Student: What surface does this minibinder cover on its target, a bacterial RelE/StbE family addiction module toxin?

The target sequence is MDSFDVIISPKALSQLNDYIDYLQYTLLNDQAAYNVWQDALETREQLSKVAGSLKFCAHPQLKKNGYRAIHFMRHRYLMLYRVEGTTAYVDAVYHQLQDYENTFADELKH

The starting binder is MSREERRRRFREKMEKFAEFLGRVAGEEAREVAEEIIEEAERRGDVENPQQVKFEILEKYREVQKEKARQ

Computed backbone of the complex, before any changes:
């Protein structure tokens, strides 16, 4: 199985930071915020090993553009990413319960 | 925004992150954060604070793994 470099875009990092800020500053839960940061690191590490083997998103526009999802190991977040060569590009982070495929597909059109 | 203003804003954000790590993971985590923040500033890498946060967490994870092996 190939090993992938993982690059997380500024947009994806901003989304992740916003989810974590809510835990930290609105819910006042430093431990929960820390746990999500740790899970993001572990999920990135897993992605470097499995990026080429996960299935494509179901939404036709995301599938056409090569997007796949990897879920966080212990939290209900996911990374949307695409592979180019030996690099996985994480272009967005969403909560699993959001309508994230439609939301991201709409953002790609704009 | 000037380069000095961007550097000041970076430092403010990252000091809050270091304090946060001190609260949740302890003094050693805060110290790792401060070292990496200073290194990022020295190399002028102040445009991507979220990426520096990942660097800090990754380094601290490595430190903890090394201690567990001893």
């Amino acid at each position: 199985m190939d090993s992938f470099d993982v690059i997380i875009s500024p947009k994806a990092l901003s989304q992740l930071n916003d989810y974590i800020d809510y835990l930290q500053y609105t819910l006042l839960n430093d431990q929960a915020a820390y746990n999500v940061w740790q899970d993001a690191l572990e999920t990135r590490e897993q992605l470097s090993k499995v990026a080429g083997s996960l299935k494509f998103c179901a939404h036709p526009q995301l599938k056409k553009n090569g997007y796949r999802a990897i879920h966080f190991m212990r939290h209900r977040y996911l990374m949307l990413y695409r592979v180019e060569g030996t690099t996985a590009y994480v272009d967005a982070v969403y909560h699993q319960l959001q309508d994230y495929e439609n939301t991201f597909a709409d953002e790609l059109k704009h | 925004m000037s380069r000095e203003e961007r550097r000041r804003r970076f430092r403010e954000k990252m000091e809050k992150f270091a304090e946060f790590l001190g609260r949740v993971a302890g003094e050693e985590a805060r110290e790792v954060a401060e070292e990496i923040i200073e290194e990022a500033e020295r190399r002028g890498d102040v445009e991507n604070p979220q990426q520096v946060k990942f660097e800090i967490l990754e380094k601290y994870r490595e430190v903890q793994k090394e201690k567990a092996r001893q």

Tutor: It covers a mostly helical face. The target's Leu13, Tyr34, Trp37 and Leu41 offer hydrophobic surface, bordered by polar Asn17, Asp30 and Arg44. The binder meets it with its first and third helices. All structures and outcomes here come from a predictive model, so real binding may differ.

Student: The binder's Arg61 forms a salt bridge with target Glu45, while Gln64 has no stable contact. What does Arg61Glu + Gln64Lys do?

Tutor: Computed binding is essentially unchanged, so the starting design remains the current lead. Glu61 hydrogen-bonds to target Gln38, and Lys64 grazes Tyr34 and Gln38. The new hydrogen bond may offset the lost salt bridge.

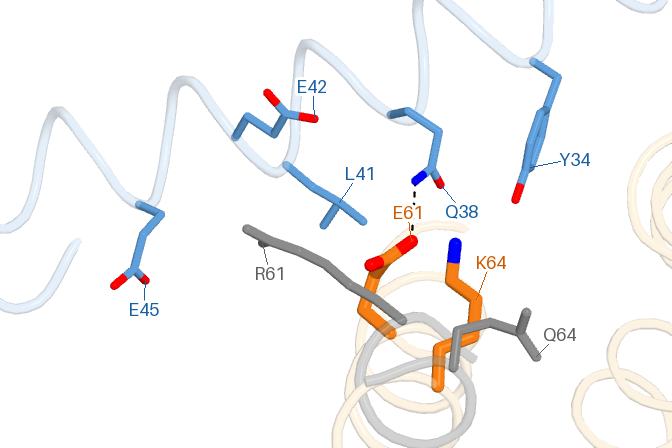
Arg61Glu + Gln64Lys near target Tyr34, Gln38 and Glu45, with old side chains gray, new ones orange and target residues blue. These views use one predicted model apiece and draw its polar contacts as dashes; the text follows the consensus of the predictions, so the two can differ.

Student: What about Lys13Glu + Asn48His + Leu57Val + Arg61Glu? The first two lack steady partners, Leu57 rests on target Trp37 and Leu41, and Arg61 pairs with Glu45.

Tutor: This variant ranks higher and becomes the current lead. Glu13 brushes target Asn17, His48 lies against Pro10, and Val57 adds Tyr34 to its partners. Glu61 hydrogen-bonds to Tyr34 and Gln38 and contacts Leu41. Broader coverage plausibly helps, though no single edit can claim the credit.

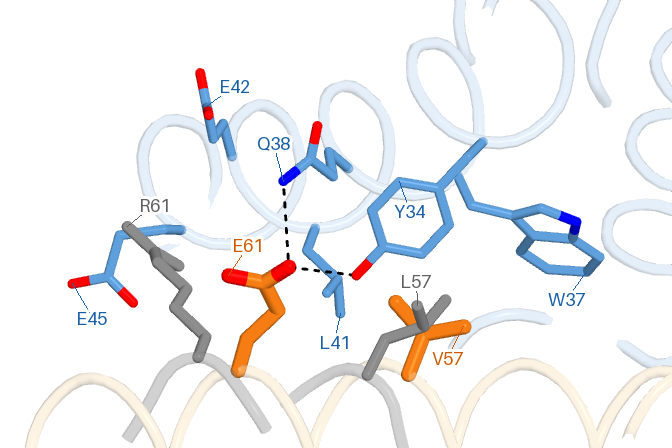
Leu57Val + Arg61Glu beside target Tyr34, Trp37, Gln38 and Leu41.

Student: Binder Phe54 sits among target Ile8, Leu13, Trp37, Ala40, Leu41 and Arg44, and Gln64 is still free. How does Phe54Leu + Gln64Lys fare?

Tutor: It is predicted to bind better, and both edits enter the current lead. Leu54 keeps only Trp37 and Leu41, while Lys64 just reaches Gln38. These sparser contacts don't explain the gain.

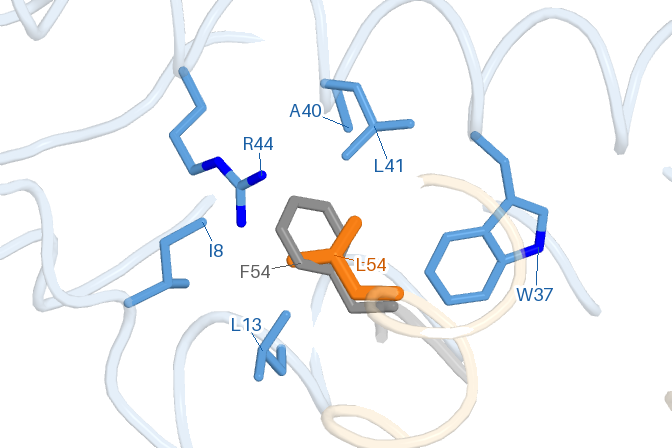
Phe54Leu amid target Ile8, Leu13, Trp37 and Leu41.

Student: And Leu21Lys + Gln50Trp? Binder Leu21 leans on target Tyr34, and Gln50 on Leu13, Ser14 and Asn17.

Tutor: Computed binding goes down sharply, so neither is kept. Trp50 adds a hydrogen bond to the backbone of target Pro10, but Lys21 hardly meets Tyr34. The binder's His48 leaves Pro10, and its Glu13 approaches the like-charged target Asp21. Bulk at 50 may shift the binder, and lysine probably covers the tyrosine ring poorly.

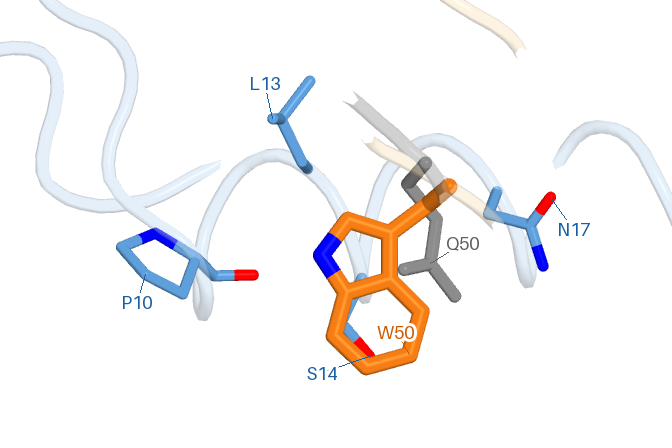
Gln50Trp beside target Pro10, Leu13, Ser14 and Asn17.

Student: Binder Tyr60 and Lys64 only skim target Tyr34 and Gln38, respectively. What happens with Tyr60Ala + Lys64Pro?

Tutor: The variant is inferior by the score and is dropped. Neither new residue holds a contact, and binder Val57 loses Tyr34. Proline may disturb the helix, or Tyr60 may support the neighboring interface.

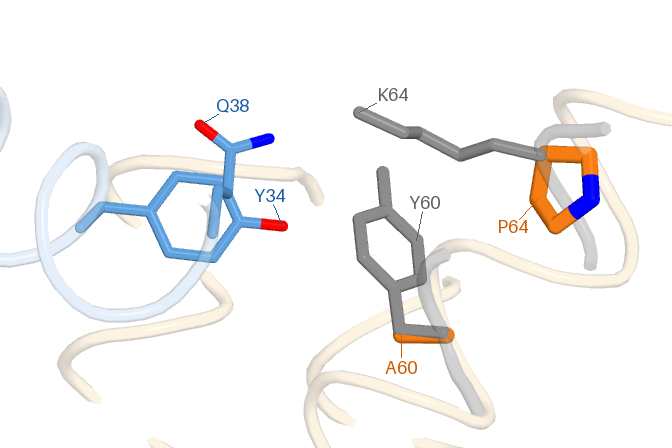
Tyr60Ala + Lys64Pro near target Tyr34 and Gln38.

Student: Consider Glu13Gln + Phe20Met + Arg23Leu + Gln50Leu. Glu13 grazes target Asn17, Phe20 lies on Gln24, Asp30, Ala33 and Tyr34, Arg23 pairs with Asp30, and Gln50 meets Leu13, Ser14 and Asn17.

Tutor: It ranks far lower, and the current lead stands. Leu50 keeps the same partners, but Gln13 has none, Met20 loses Ala33 and Tyr34, and Leu23 cannot form a salt bridge. Giving up both the ring and the charge near Asp30 is a likely cause.

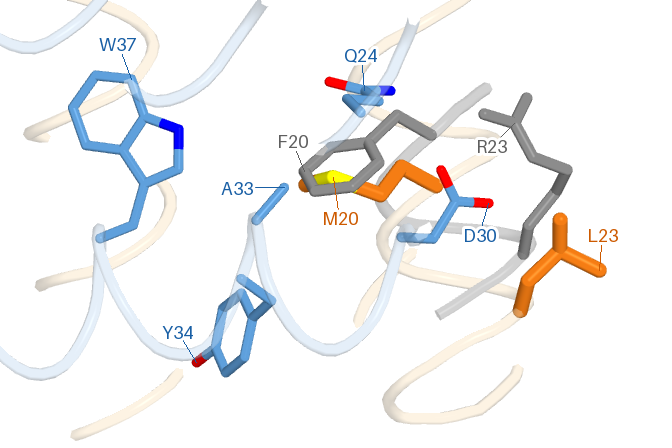
Phe20Met + Arg23Leu around target Gln24, Asp30, Ala33 and Tyr34.

Student: What of Gln50Ala + Leu54Phe? Gln50 contacts target Leu13, Ser14 and Asn17, and Leu54 contacts Trp37 and Leu41.

Tutor: Computed binding goes up, making this the current lead. Ala50 retains Leu13 and Asn17, while Phe54 regains Ile8, Leu13, Ala40 and Arg44. Since leucine at 54 was also part of an improvement, the ring may not be the whole explanation. A small residue at 50 perhaps lets the helix settle closer.

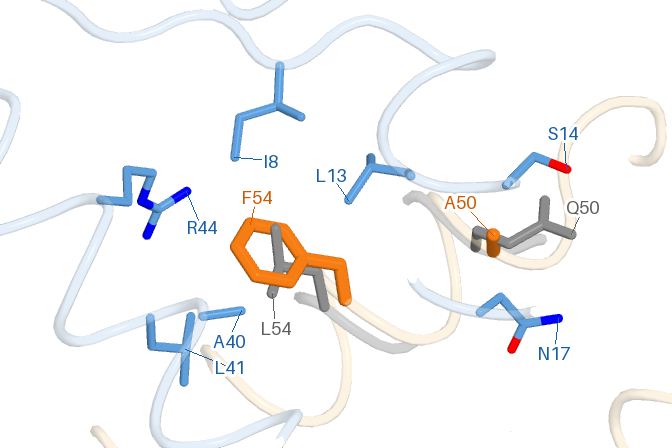
Leu54Phe + Gln50Ala facing target Ile8, Leu13, Asn17 and Arg44.

Student: Binder Glu13 lightly touches target Asn17, and Val57 sits against Tyr34, Trp37 and Leu41. How about Glu13Leu + Val57Pro?

Tutor: That is predicted to bind much worse and is discarded. No reliable binding arrangement emerges, so its contacts can't be read. Proline lacks the backbone hydrogen a helix needs, and I suspect it distorts this central stretch.

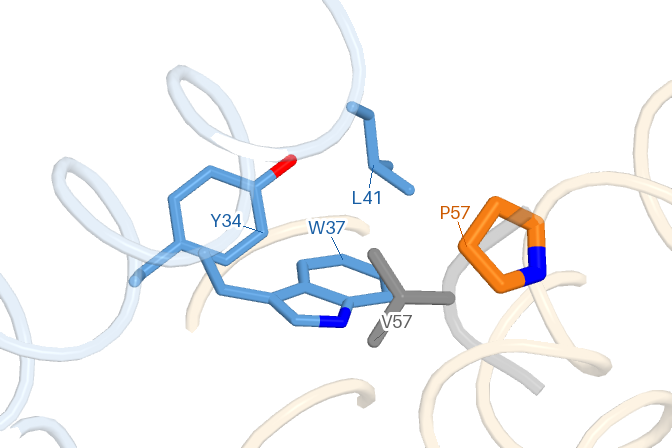
Val57Pro with target Tyr34, Trp37 and Leu41.

Student: And Ala50Lys + Val57Trp? Ala50 meets target Leu13 and Asn17, and Val57 meets Tyr34, Trp37 and Leu41.

Tutor: By the score it is far inferior, so the current lead stays. Lys50 hydrogen-bonds to target Ser14 but leaves Leu13, and Trp57 adds Gln38. Meanwhile binder Leu21, Val24 and His48 all lose contacts, suggesting that the larger side chains wedge the surfaces apart.

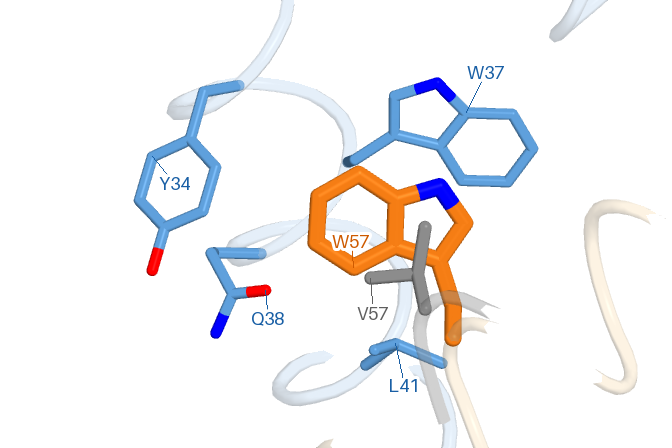
Val57Trp against target Tyr34, Trp37, Gln38 and Leu41.

Student: Binder Glu58 forms a salt bridge with target Arg44, Glu61 hydrogen-bonds to Tyr34 and Gln38, and both touch Leu41. What follows from Glu58Phe + Glu61Gly?

Tutor: Computed binding goes down, and the edits are left behind. Phe58 keeps only Leu41, and Gly61 has no lasting contact. The lost polar bonds probably matter, and glycine may also loosen the helix.

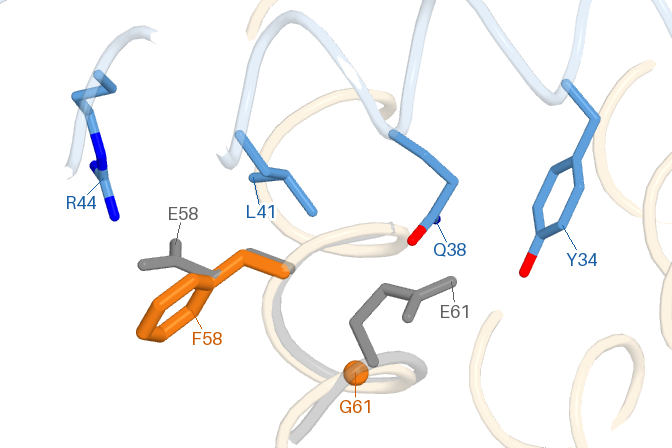
Glu58Phe + Glu61Gly near target Tyr34, Gln38, Leu41 and Arg44.

Student: What about Leu21Trp + Arg23Lys, where Leu21 rests on target Tyr34 and Arg23 pairs with Asp30?

Tutor: It ranks about level with the current lead, which stays. Lys23 preserves the salt bridge, and Trp21 reaches both Tyr34 and Trp37. However, binder Val57 loses Tyr34 and Glu61 loses its hydrogen bond to it, so gains and losses may cancel.

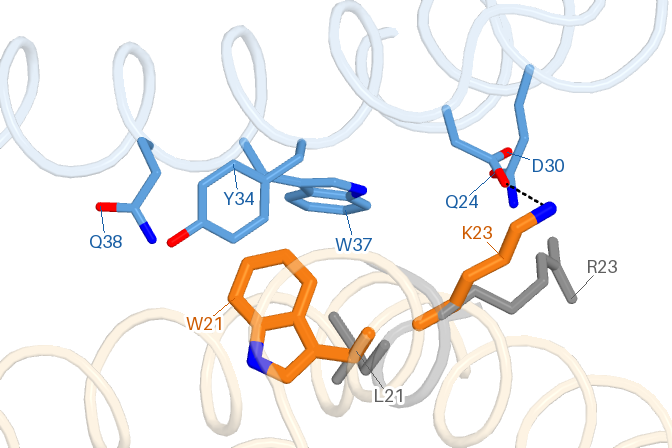
Leu21Trp + Arg23Lys near target Asp30, Tyr34 and Trp37.

Student: Take His48Trp + Ala50Ile + Phe54Tyr + Val57Tyr. His48 touches target Pro10, Ala50 touches Leu13 and Asn17, Phe54 fills the pocket between Ile8 and Arg44, and Val57 meets Tyr34, Trp37 and Leu41.

Tutor: This ranks much lower and is set aside. The model cannot place the binder with confidence. All four side chains grow, so crowding is plausible, but the culprit is uncertain.

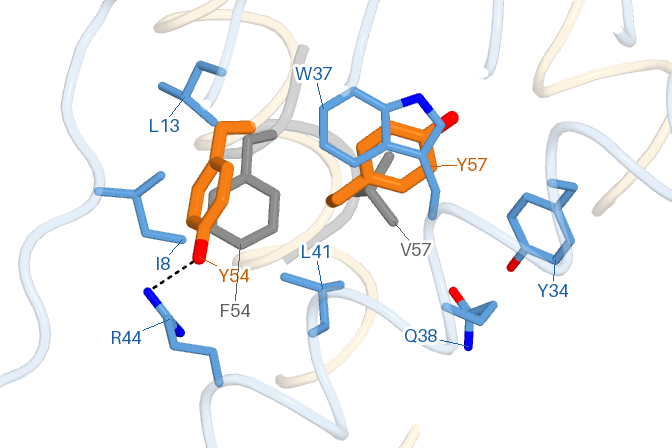
Phe54Tyr + Val57Tyr with target Ile8, Tyr34, Trp37 and Leu41.

Student: How does His48Tyr + Phe54Tyr do, with His48 on target Pro10 and Phe54 in that same pocket?

Tutor: Predicted binding barely moves, and the current lead is retained. Tyr48 still covers Pro10. Tyr54 keeps Ile8, Leu13, Trp37 and Leu41 but loses Ala40 and Arg44. Both sites seem to accept another ring, so Tyr54 alone is unlikely to explain the previous drop.

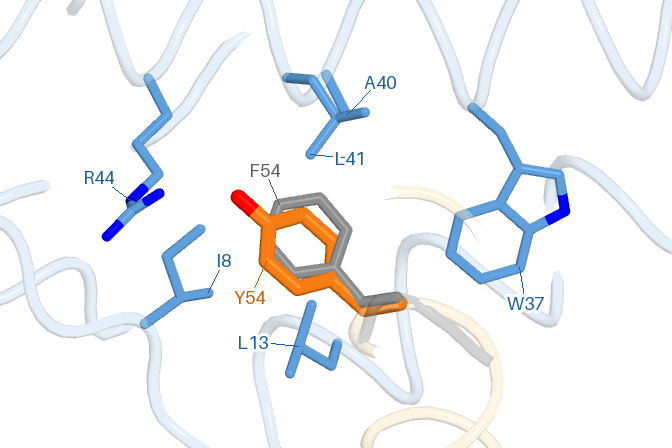
Phe54Tyr among target Ile8, Leu13, Trp37 and Leu41.

Student: And Arg23Asn + Phe54Val + Glu61Phe + Lys64Val? Arg23 pairs with target Asp30, Phe54 occupies the pocket, Glu61 bonds to Tyr34 and Gln38, and Lys64 skims Gln38.

Tutor: Computed binding falls steeply, so none carries forward. There is no dependable docked structure to inspect. Removing a charge pair and hydrogen-bonding group while shrinking the pocket residue probably takes away too much at once.

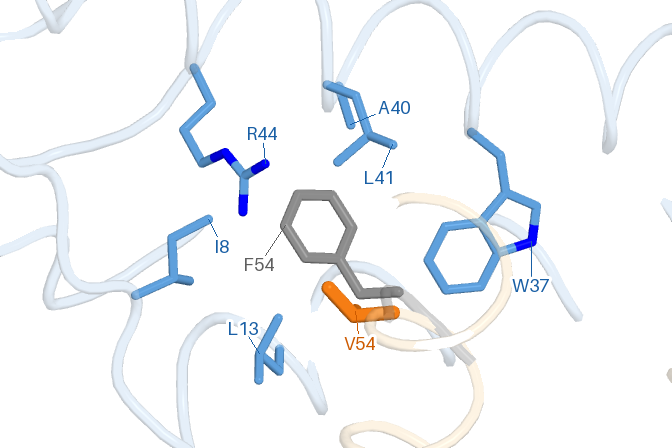
Phe54Val with target Ile8, Leu13, Trp37 and Leu41.

Student: Binder Phe17 lies on target Trp37, Phe54 is in the pocket, Glu58 meets Leu41 and Arg44, and Lys64 brushes Gln38. What does Phe17Pro + Phe54Tyr + Glu58Asp + Lys64Ser give?

Tutor: A variant far inferior by the score, which is not adopted. Tyr54 hydrogen-bonds to Arg44 and Asp58 keeps the salt bridge, but Pro17 and Ser64 have no steady partners. Because Tyr54 was tolerated earlier, suspicion falls on Pro17, which removes a ring from Trp37 and may bend the first helix.

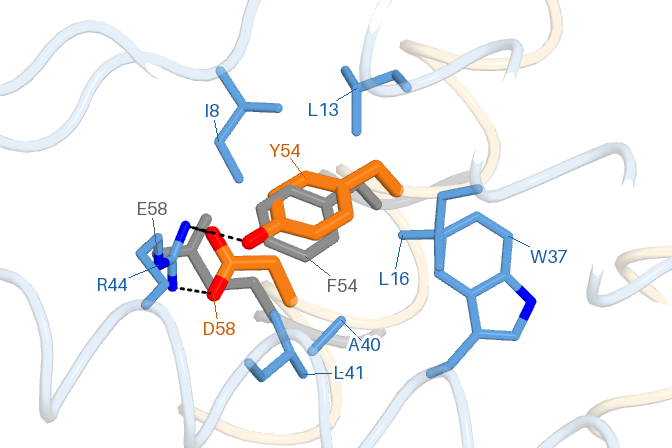
Phe54Tyr + Glu58Asp near target Trp37, Leu41 and Arg44.

Student: What about Phe20Tyr + Leu21Ile + Gln51Ile + Phe54Trp? Phe20 covers target Gln24, Asp30, Ala33 and Tyr34, Leu21 touches Tyr34, Gln51 touches Leu13, and Phe54 holds the pocket.

Tutor: It is predicted to bind worse, leaving the current lead in place. Ile21 keeps Tyr34, Ile51 adds Pro10, and Trp54 adds Leu16. Tyr20 hydrogen-bonds to the backbone of Asp30 and Tyr34 but no longer nestles against Ala33 and Tyr34. That lost packing might matter, though the contacts give no clear explanation.

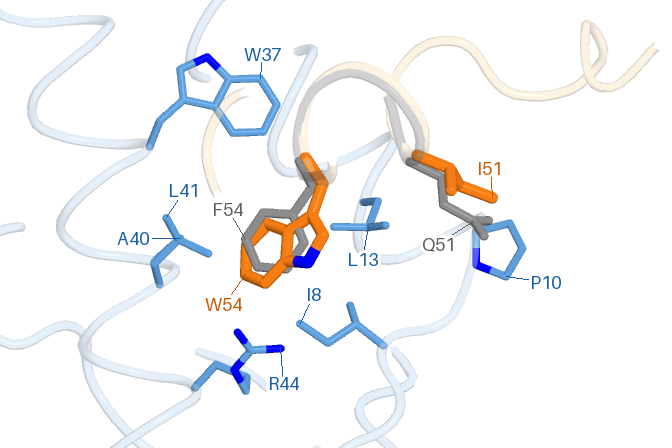
Phe54Trp + Gln51Ile around target Pro10, Leu13, Trp37 and Leu41.

Student: Binder Lys53 hydrogen-bonds to target Asn17 and lies along Trp37, while Glu58 touches Leu41 and pairs with Arg44. How does Lys53Thr + Glu58Trp fare?

Tutor: It ranks far lower and is not kept. Thr53 retains Trp37 but loses Asn17, and Trp58 contacts Leu41 and Arg44 without a salt bridge. Packing apparently cannot replace those polar links.

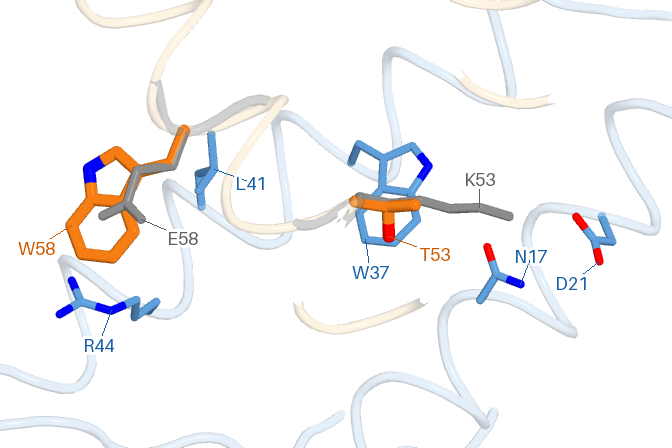
Lys53Thr + Glu58Trp near target Asn17, Trp37, Leu41 and Arg44.

Student: Which design is best overall?

Tutor: The current lead, carrying Lys13Glu + Asn48His + Gln50Ala + Leu57Val + Arg61Glu + Gln64Lys. It is predicted to bind far better than the start, with a confidently modelled interface.

Its sequence is MSREERRRRFREEMEKFAEFLGRVAGEEAREVAEEIIEEAERRGDVEHPAQVKFEIVEKYEEVKKEKARQ

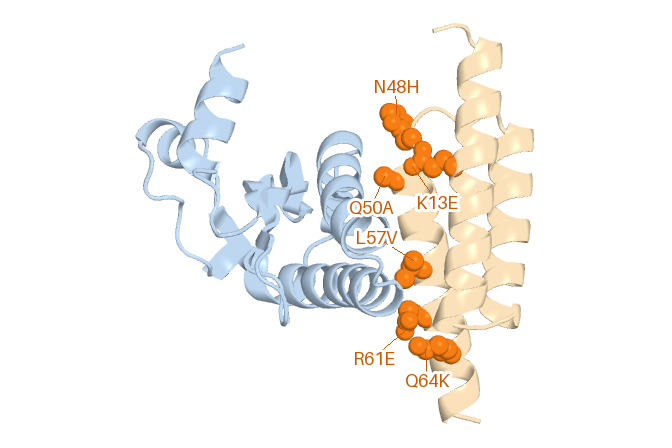
The final complex, target pale blue and binder pale orange, with side chains that differ from the start as orange spheres.

Student: So what does this target want from a binder?

Tutor: The predictions favor hydrophobic cover for the target's Leu13, Tyr34, Trp37 and Leu41, supplied by binder Phe17, Phe20, Leu21, Val24, Phe54 and Val57. Position 54 suits phenylalanine, though leucine and tyrosine appear workable. Small side chains are favored at 50 and 57, and a ring at 48 can rest on target Pro10.

Around that core, they favor a positive charge at 23 for target Asp30, lysine at 53 for Asn17, an acid at 58 for Arg44, and glutamate at 61 for Tyr34 and Gln38. They disfavor helical prolines, bulk at 50 and 57, and trading polar partners for hydrophobic ones. Since every variant combines edits, these preferences remain inferences.